The target was an ACT domain-containing protein from Aestuariispira, and the sequence used may be just one domain of it. The site spanned two helical stretches and their adjoining loops.

Target sequence: MACFSVHAKSDPGSLPRVLEPFAKRGLVPAQVHVTRDRDDNGLLQIDLQMADMDLDTATTIGRSLNQIFGIQSVLVSEKVTG

The binder was an antibody Fv with a heavy chain (HC) and a light chain (LC), numbered sequentially along each chain.

Starting design: VH: QVQLQQSGAELARPGASVKLSCKATGYTPTNSIIQWVKQRPGQGMEWIGAINTNNGYTRYTQKFKGKATLTADKSSSTAFMQLRSLASEDSAVYYCAREDLSTPVDAIEYWGQGTTLTVSS VL: QAVVTQESALTTSPGETVTLTCRSSTGAETFGHNANWVQEKPDHLFTGLIGGMGERVPGVPARFSGSLIGDKAALTITGAQTEDEAIYFCALELGIQEVFGGGTKLTVL

Folding the sequences together gives this model.
Amino acid sequence: MACFSVHAKSDPGSLPRVLEPFAKRGLVPAQVHVTRDRDDNGLLQIDLQMADMDLDTATTIGRSLNQIFGIQSVLVSEKVTG
Amino acid sequence: QVQLQQSGAELARPGASVKLSCKATGYTPTNSIIQWVKQRPGQGMEWIGAINTNNGYTRYTQKFKGKATLTADKSSSTAFMQLRSLASEDSAVYYCAREDLSTPVDAIEYWGQGTTLTVSS
Amino acid sequence: QAVVTQESALTTSPGETVTLTCRSSTGAETFGHNANWVQEKPDHLFTGLIGGMGERVPGVPARFSGSLIGDKAALTITGAQTEDEAIYFCALELGIQEVFGGGTKLTVL
Repeated sequence: MACFSVHAKSDPGSLPRVLEPFAKRGLVPAQVHVTRDRDDNGLLQIDLQMADMDLDTATTIGRSLNQIFGIQSVLVSEKVTG
Repeated sequence: QVQLQQSGAELARPGASVKLSCKATGYTPTNSIIQWVKQRPGQGMEWIGAINTNNGYTRYTQKFKGKATLTADKSSSTAFMQLRSLASEDSAVYYCAREDLSTPVDAIEYWGQGTTLTVSS
Repeated sequence: QAVVTQESALTTSPGETVTLTCRSSTGAETFGHNANWVQEKPDHLFTGLIGGMGERVPGVPARFSGSLIGDKAALTITGAQTEDEAIYFCALELGIQEVFGGGTKLTVL
């Protein structure tokens, strides 16, 4: 399972922009969780989990996400699921 | 270098269907989106839709849903666009173009030479 | 629905810096990426220049750059050359669709 941890500006367009690289590829995330950071105005934490995604694909998408305006950081990881 | 070779000019009658092809040469595409664009004289470019050649996922502009059908044959590195119920407004030059999904550039990088479709009674 | 607008024509001279713009009728908040920029030369020769992430396509001269300026996507040619005379199209990713502008004819005199 590929996991994406994205830290972005709390701008209404940030979530749609983060989802676009997945959508244009015809990919639907297994989970999407968005938390608005109350202690740091203007920031969102966006966590995505992708089933059955290889690490090379996940890394490429992560690099694309990191180049979107308003994105501050992207961490791509792999989790073993039970 | 990738090159996109499109099928030759088509002459069709109103109400017919036509299937245009777009073959990638120079290497086997591994992960790409093939986009289709319509250009009429004196008018700009209209994006018709796109197909992900790996998983077959398609996207269309609303205007072209039901008019255009995009398919791909991975083994021949060829994408296809079928246009149905042809009318005079379908007369145009149709381009295919390729976006390489293996890089984060997200560019409509390589373009075919275009296929001219003429619909006349 | 959304309309993408470009200057219809611009004139520049060799060595000058020129900026072409591209905007959506629904505003900048509907796109967050650079536009795709495509060059059309005579005999319908289309070449990709700039991708949606602002990077140049490999082999494109360094004088071409893409950016977002205010509510517009922009293509800047720093030190225009006579061979840059062409029609330039932008395309914006609006949802799951691409929308092309009408194109800008650049004349280099």

All structures and binding effects described here were computed, not measured. Residues labelled HC or LC, and all substituted positions, belong to the binder; the others belong to the target. Each design was made from, and compared with, the best so far, called the incumbent.

The first design combined HC Y to V at position 57, HC T to D at 103 and LC M to I at 53. HC Y57 had rested on G26, HC T103 had grazed T60, and LC M53 had packed against S64, Q67 and I68. It scored below the incumbent. With no reliable pose, the cause was unclear.

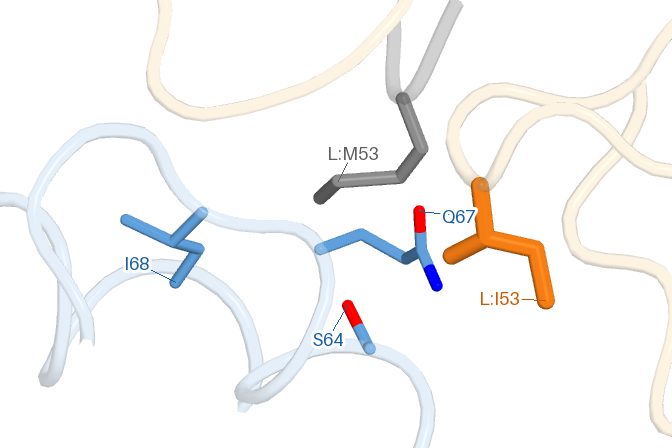
LC M to I at 53 near S64, Q67 and I68, with the old side chain gray, the new one orange and target residues blue. Here and below, any dashes link polar atoms that lie close in one sampled model; the text follows the consensus of the predictions, so the two can differ.

Next came HC I to E at position 33, Y to D at 57 and R to N at 59. HC I33 and HC R59 had packed on K24, and HC Y57 on G26. The modelled interaction became much weaker, and the binder could not be placed confidently. Losing packing surface may have outweighed any attraction between the new acids and the basic K24 and R25.

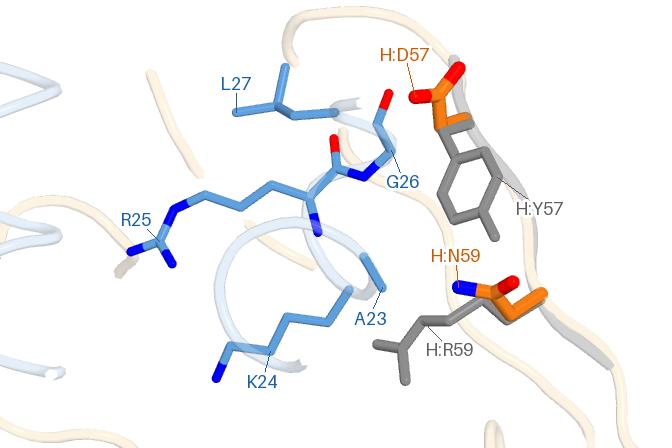
HC Y to D at 57 and R to N at 59, laid onto the earlier pose near K24, R25 and G26.

HC Y to V at position 57 was then tested alone, replacing the ring over G26. This scored below the incumbent, with an uncertain pose. Glycine leaves backbone exposed, which a flat ring probably covers better than a short, branched side chain.

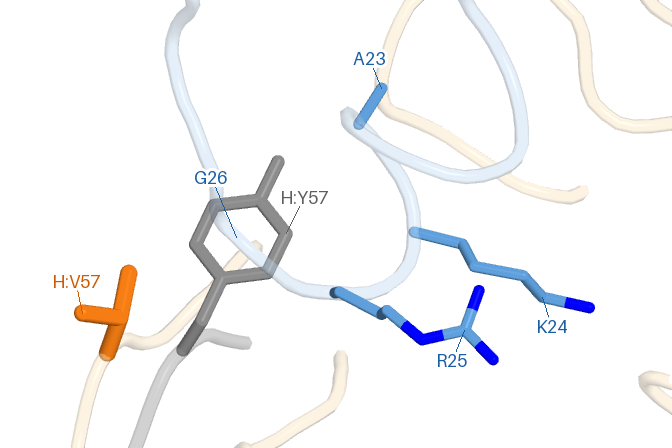
HC Y to V at 57 near K24, R25 and G26.

The fourth design made HC L to Y at position 101, where leucine had packed on R25. The modelled interaction grew stronger, and this became the incumbent. Tyrosine reached both R25 and T57, and the binder shifted. HC N31 gained hydrogen bonds to D54 and T57, while HC E99 and HC D106 lost their salt bridges to K24. The larger ring may have helped by spanning the two helices.

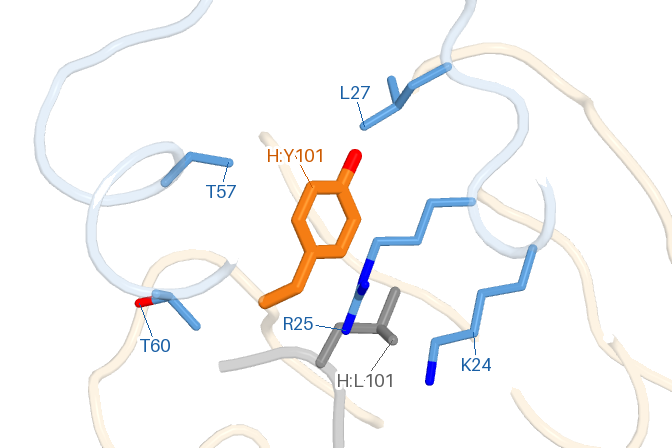
HC Y to L's position, 101, with the L to Y substitution shown near R25, L27 and T57.

HC Y to T at position 101 was paired with LC E to D at 55 and LC I to Y at 96. The old residues had, respectively, packed on R25 and T57, formed a salt bridge with R63, and packed on A23 and K24. The design scored far below the incumbent. No dependable pose emerged, although shorter reach or crowding by the new ring could have contributed.

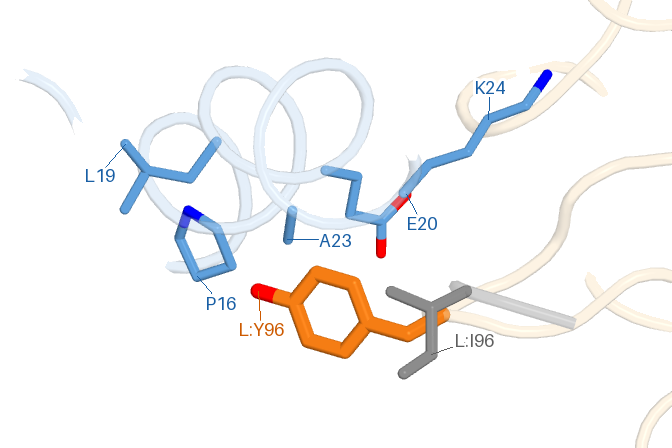
LC I to Y at 96 near E20, A23 and K24.

The sixth design carried HC I to L at position 33, HC Y to G at 57 and LC G to L at 32. HC I33 had packed on R25 and HC Y57 on K24 and G26, while LC G32 had skimmed Q67, I68 and F69. The modelled interaction weakened. HC L33 kept its contact and LC L32 added little, but HC G57 hardly reached G26, and HC N55 lost its hydrogen bond to the R25 backbone. The missing ring was a plausible cause.

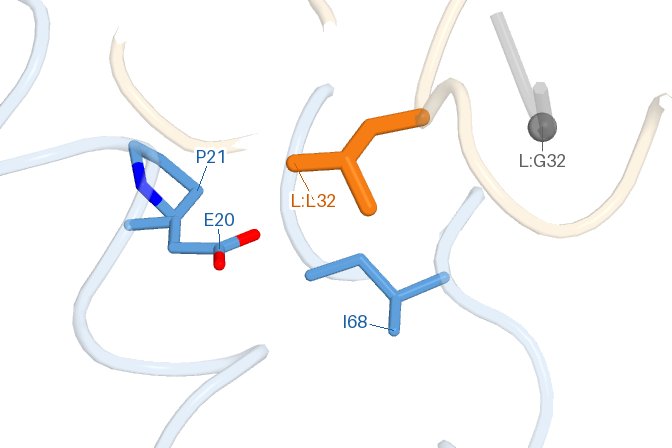
LC G to L at 32 near E20, P21 and I68, with the old binder laid onto the new pose.

HC N to S at position 31 came with LC I to L at 96. The asparagine had hydrogen-bonded to D54 and T57, and the isoleucine had packed on A23 and K24. The pair scored above the incumbent and was carried forward. HC S31 made no steady contact, whereas LC L96 extended its packing to E20, and HC Y101 reached L27. Better packing may have outweighed the lost hydrogen bonds.

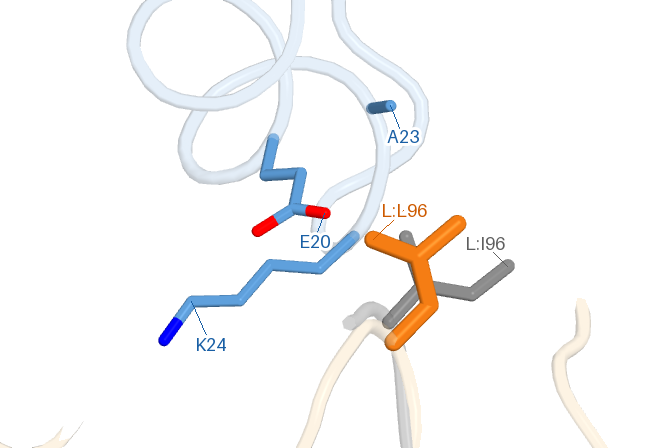
LC I to L at 96 beside E20, A23 and K24.

The eighth design made HC P to F at position 104, whose backbone had hydrogen-bonded to R63. It scored below the incumbent. Phenylalanine only brushed T60 and R63, and packing was lost between HC Y101 and L27 and between HC D106 and T60. The bulky ring probably disturbed the loop's fit.

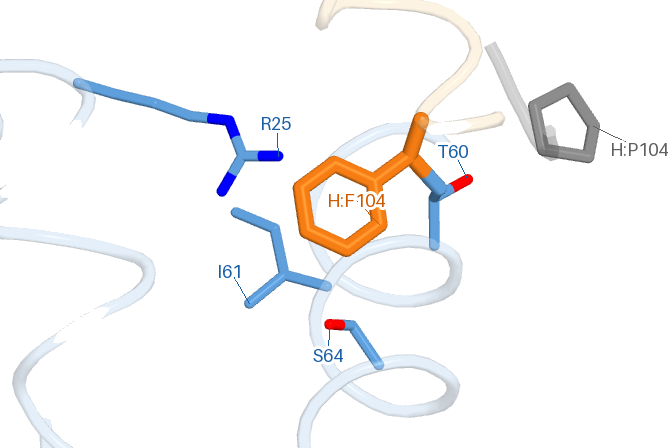
HC P to F at 104 near T60, I61 and S64, with the old binder laid onto the new pose.

HC Y to V at position 57, HC P to G at 104 and LC G to D at 32 followed. These residues had, respectively, packed on K24 and G26, bonded to R63 and grazed Q67. The modelled interaction got weaker. HC G104 made backbone hydrogen bonds to T60 and R63, but HC V57 touched only G26, HC N55 lost its bond to R25, and LC D32 lay near the like-charged E20. Reduced packing or repulsion could explain the decline.

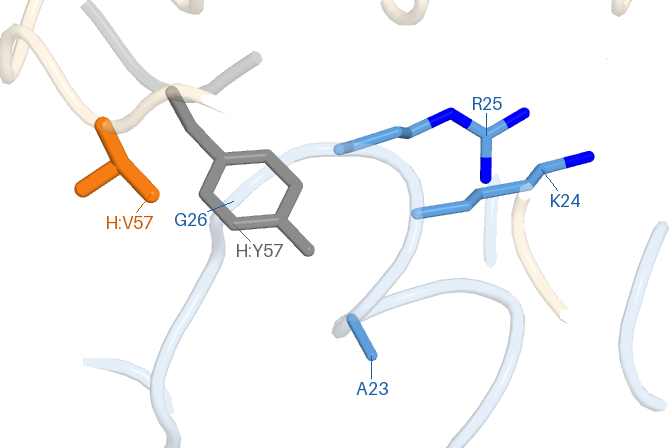
HC Y to V at 57 beside A23, K24, R25 and G26.

The tenth design made HC I to L at position 33, Y to N at 101 and P to G at 104. HC I33 had by then no steady contact, HC Y101 had packed on R25, L27 and T57, and HC P104 had bonded to R63. It scored above the incumbent and replaced it. In a shifted pose, HC L33 packed on K24 and R25, while HC N101 hydrogen-bonded to S64 and the T60 backbone. HC D106 also bonded to S64, and HC E99 switched its salt bridge from R25 to K24. Flexible glycine may have let the loop settle against this polar helix, but no substitution could be credited alone.

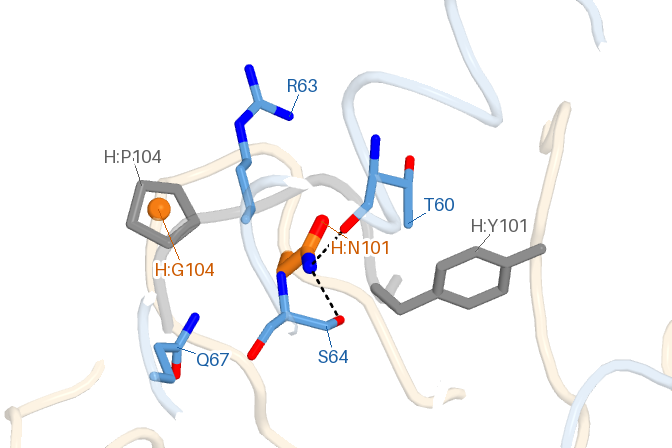
HC Y to N at 101 and P to G at 104 near T60, R63, S64 and Q67, with the old binder laid onto the new pose.

LC A to L at position 35 changed a residue with no steady target contact. The modelled interaction strengthened, giving a new incumbent. Leucine made no steady contact either, but LC H33 gained a hydrogen bond to E20 and LC E93 packed on K24. The effect was presumably indirect, perhaps through support of the neighbouring loops.

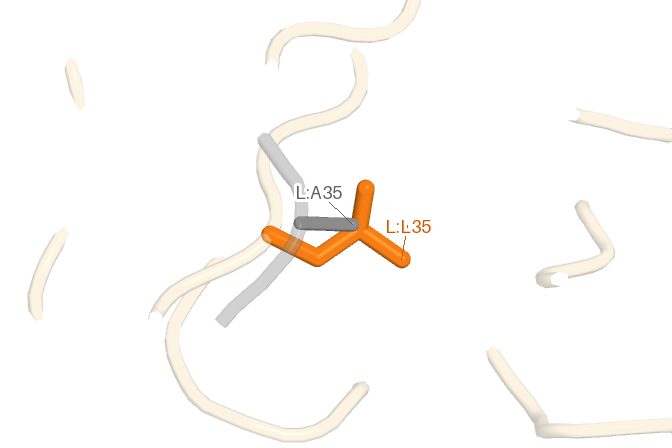
LC A to L at 35, with no target residue close enough to draw.

The twelfth design combined HC L to F at position 33, HC R to A at 59 and LC G to Y at 32. HC L33 had packed on K24 and R25, HC R59 had packed on K24 and bonded to its backbone, and LC G32 had skimmed R17, I68 and F69. It scored far below the incumbent, without a trustworthy pose. Crowding or the loss of arginine's grip may have been responsible.

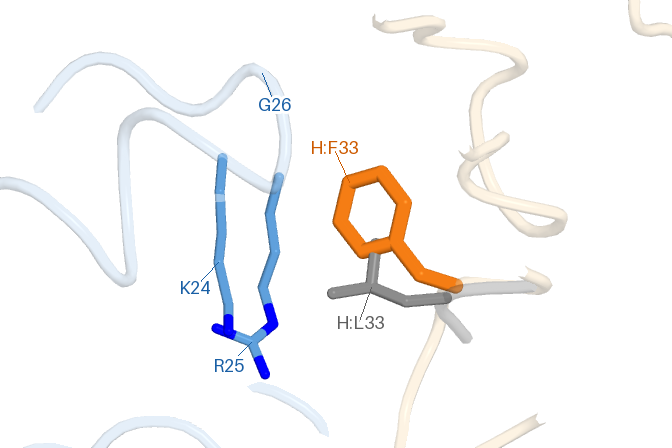
HC L to F at 33, laid onto the earlier pose near K24, R25 and G26.

HC S to Y at position 102 and HC D to S at 106 were joined by LC G to L at 52. HC S102 had grazed R63 and LC G52 had grazed Q67, while HC D106 had packed on and hydrogen-bonded to S64 and Q67. The modelled interaction weakened sharply. HC S106 kept only the backbone bond to Q67, HC Y102 added little, and LC L52 packed on Q67. Losing aspartate's hold on S64 was a likely contributor.

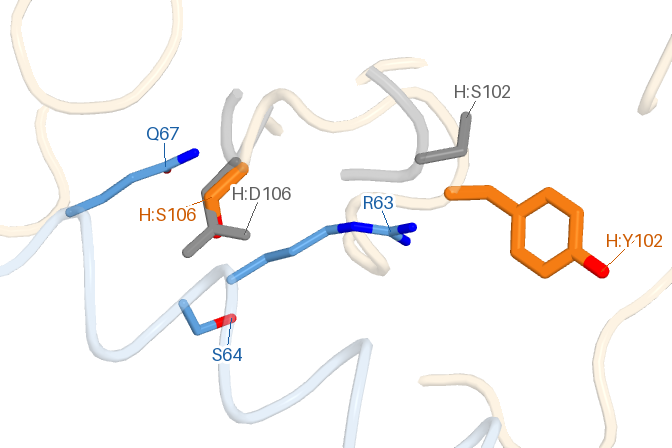
HC D to S at 106 and S to Y at 102 near R63, S64 and Q67.

The fourteenth design paired HC Y to V at position 57 with HC T to D at 103. The tyrosine had covered K24, R25 and G26, whereas the threonine had no steady contact. It scored below the incumbent. Valine retained only G26 and aspartate found no partner, pointing again to the lost ring.

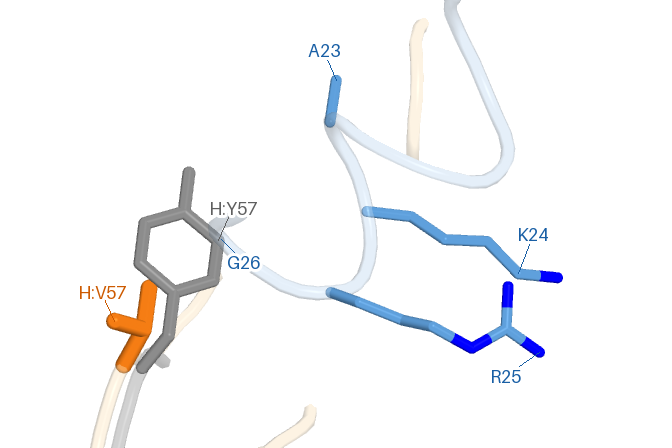
HC Y to V at 57 next to K24, R25 and G26.

HC N to T at position 54 and HC Y to L at 57 replaced a light touch on T57 and the packing across K24, R25 and G26. The modelled interaction got far weaker. Threonine made no steady contact, and leucine reached only G26. Hydrophobicity alone seemed a poor replacement for the ring, though both substitutions may have mattered.

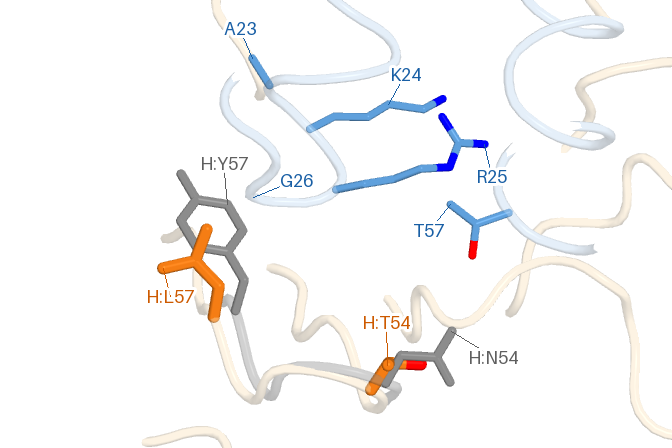
HC Y to L at 57 and N to T at 54 near K24, R25, G26 and T57.

The sixteenth design made HC T to D at position 103, which lacked steady contact, and LC G to D at 32, which had skimmed R17, I68 and F69. It scored about level with the incumbent, which stayed. LC D32 formed a salt bridge with R17 and packed on F69, while HC D103 stayed free. The cost of shedding water may have offset the new charge pair.

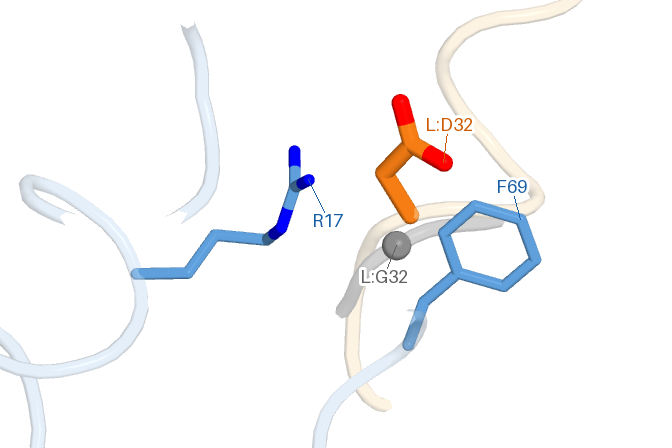
LC G to D at 32 beside R17 and F69.

HC N to S at position 55 came with HC N to Q at 101. The former had bonded to the R25 backbone, the latter to S64 and the T60 backbone. This design scored far below the incumbent. Serine scarcely reached R25; glutamine kept the S64 bond but lost the one to T60, bonding through backbone to R63 instead. These hydrogen bonds probably depended on side-chain length.

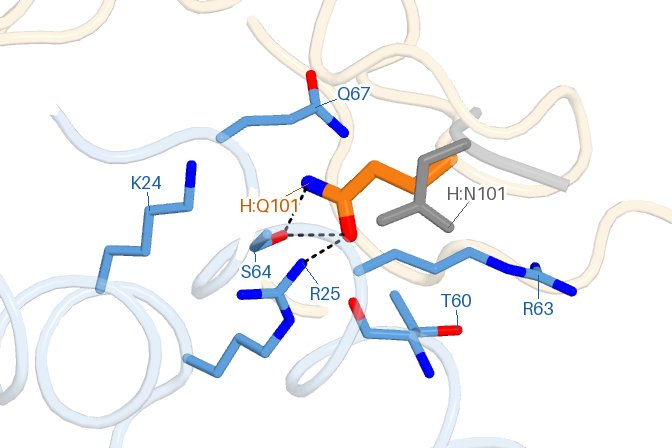
HC N to Q at 101 near T60, R63, S64 and Q67.

HC T to D at position 103, a site without steady contact, was also tested alone. The modelled interaction was essentially unchanged, and the incumbent stayed. Aspartate found no partner either, suggesting that valine had caused the fourteenth design's decline.

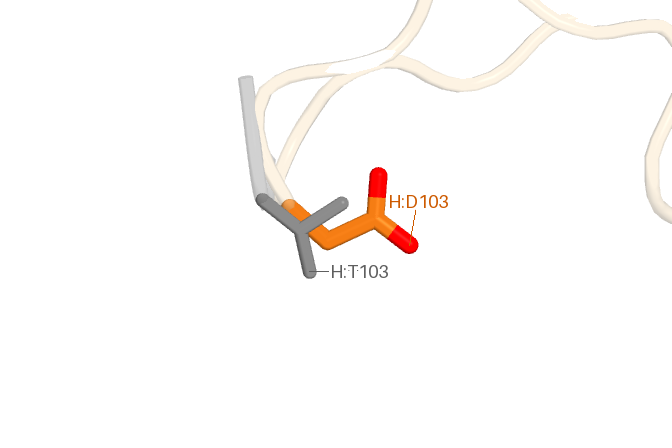
HC T to D at 103, with no target residue close enough to draw.

The best overall was the eleventh design, which scored far above the start and had a confidently predicted interface. It carried HC S31, HC L33, HC N101, HC G104, LC L35 and LC L96.

Final design: VH: QVQLQQSGAELARPGASVKLSCKATGYTPTSSLIQWVKQRPGQGMEWIGAINTNNGYTRYTQKFKGKATLTADKSSSTAFMQLRSLASEDSAVYYCAREDNSTGVDAIEYWGQGTTLTVSS VL: QAVVTQESALTTSPGETVTLTCRSSTGAETFGHNLNWVQEKPDHLFTGLIGGMGERVPGVPARFSGSLIGDKAALTITGAQTEDEAIYFCALELGLQEVFGGGTKLTVL

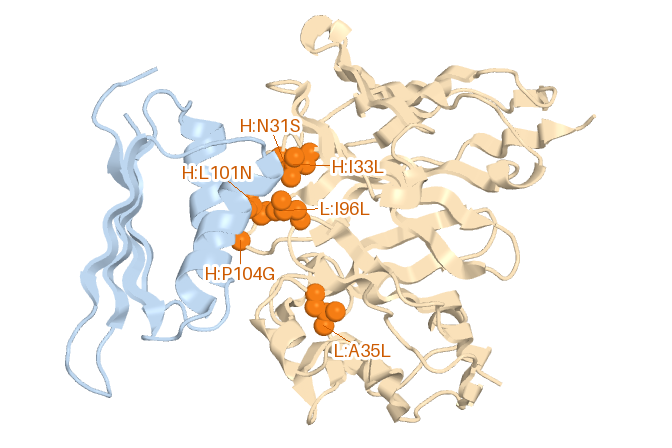
The whole final complex, with the target pale blue, the binder pale orange and side chains that differ from the start as orange spheres.

The predictions favored a close wrap around K24, R25 and G26: an aromatic ring at HC 57, leucines at HC 33 and LC 96, arginine at HC 59, and asparagines at HC 52 and HC 55 bonding to the R25 backbone. Glutamates at HC 99 and LC 93 complemented K24's charge. Along T60, R63, S64 and Q67, they favored short hydrogen-bonding side chains, HC N101 and HC D106, together with glycine at HC 104. LC H33 bonded to E20, LC M53 packed on F69, and leucine at LC 35 appeared to help indirectly. They argued against shrinking HC 57, putting a bulky ring at HC 104 and, less directly, resizing the hydrogen-bonding residues. Extra acids at HC 103 and LC 32 brought no predicted gain.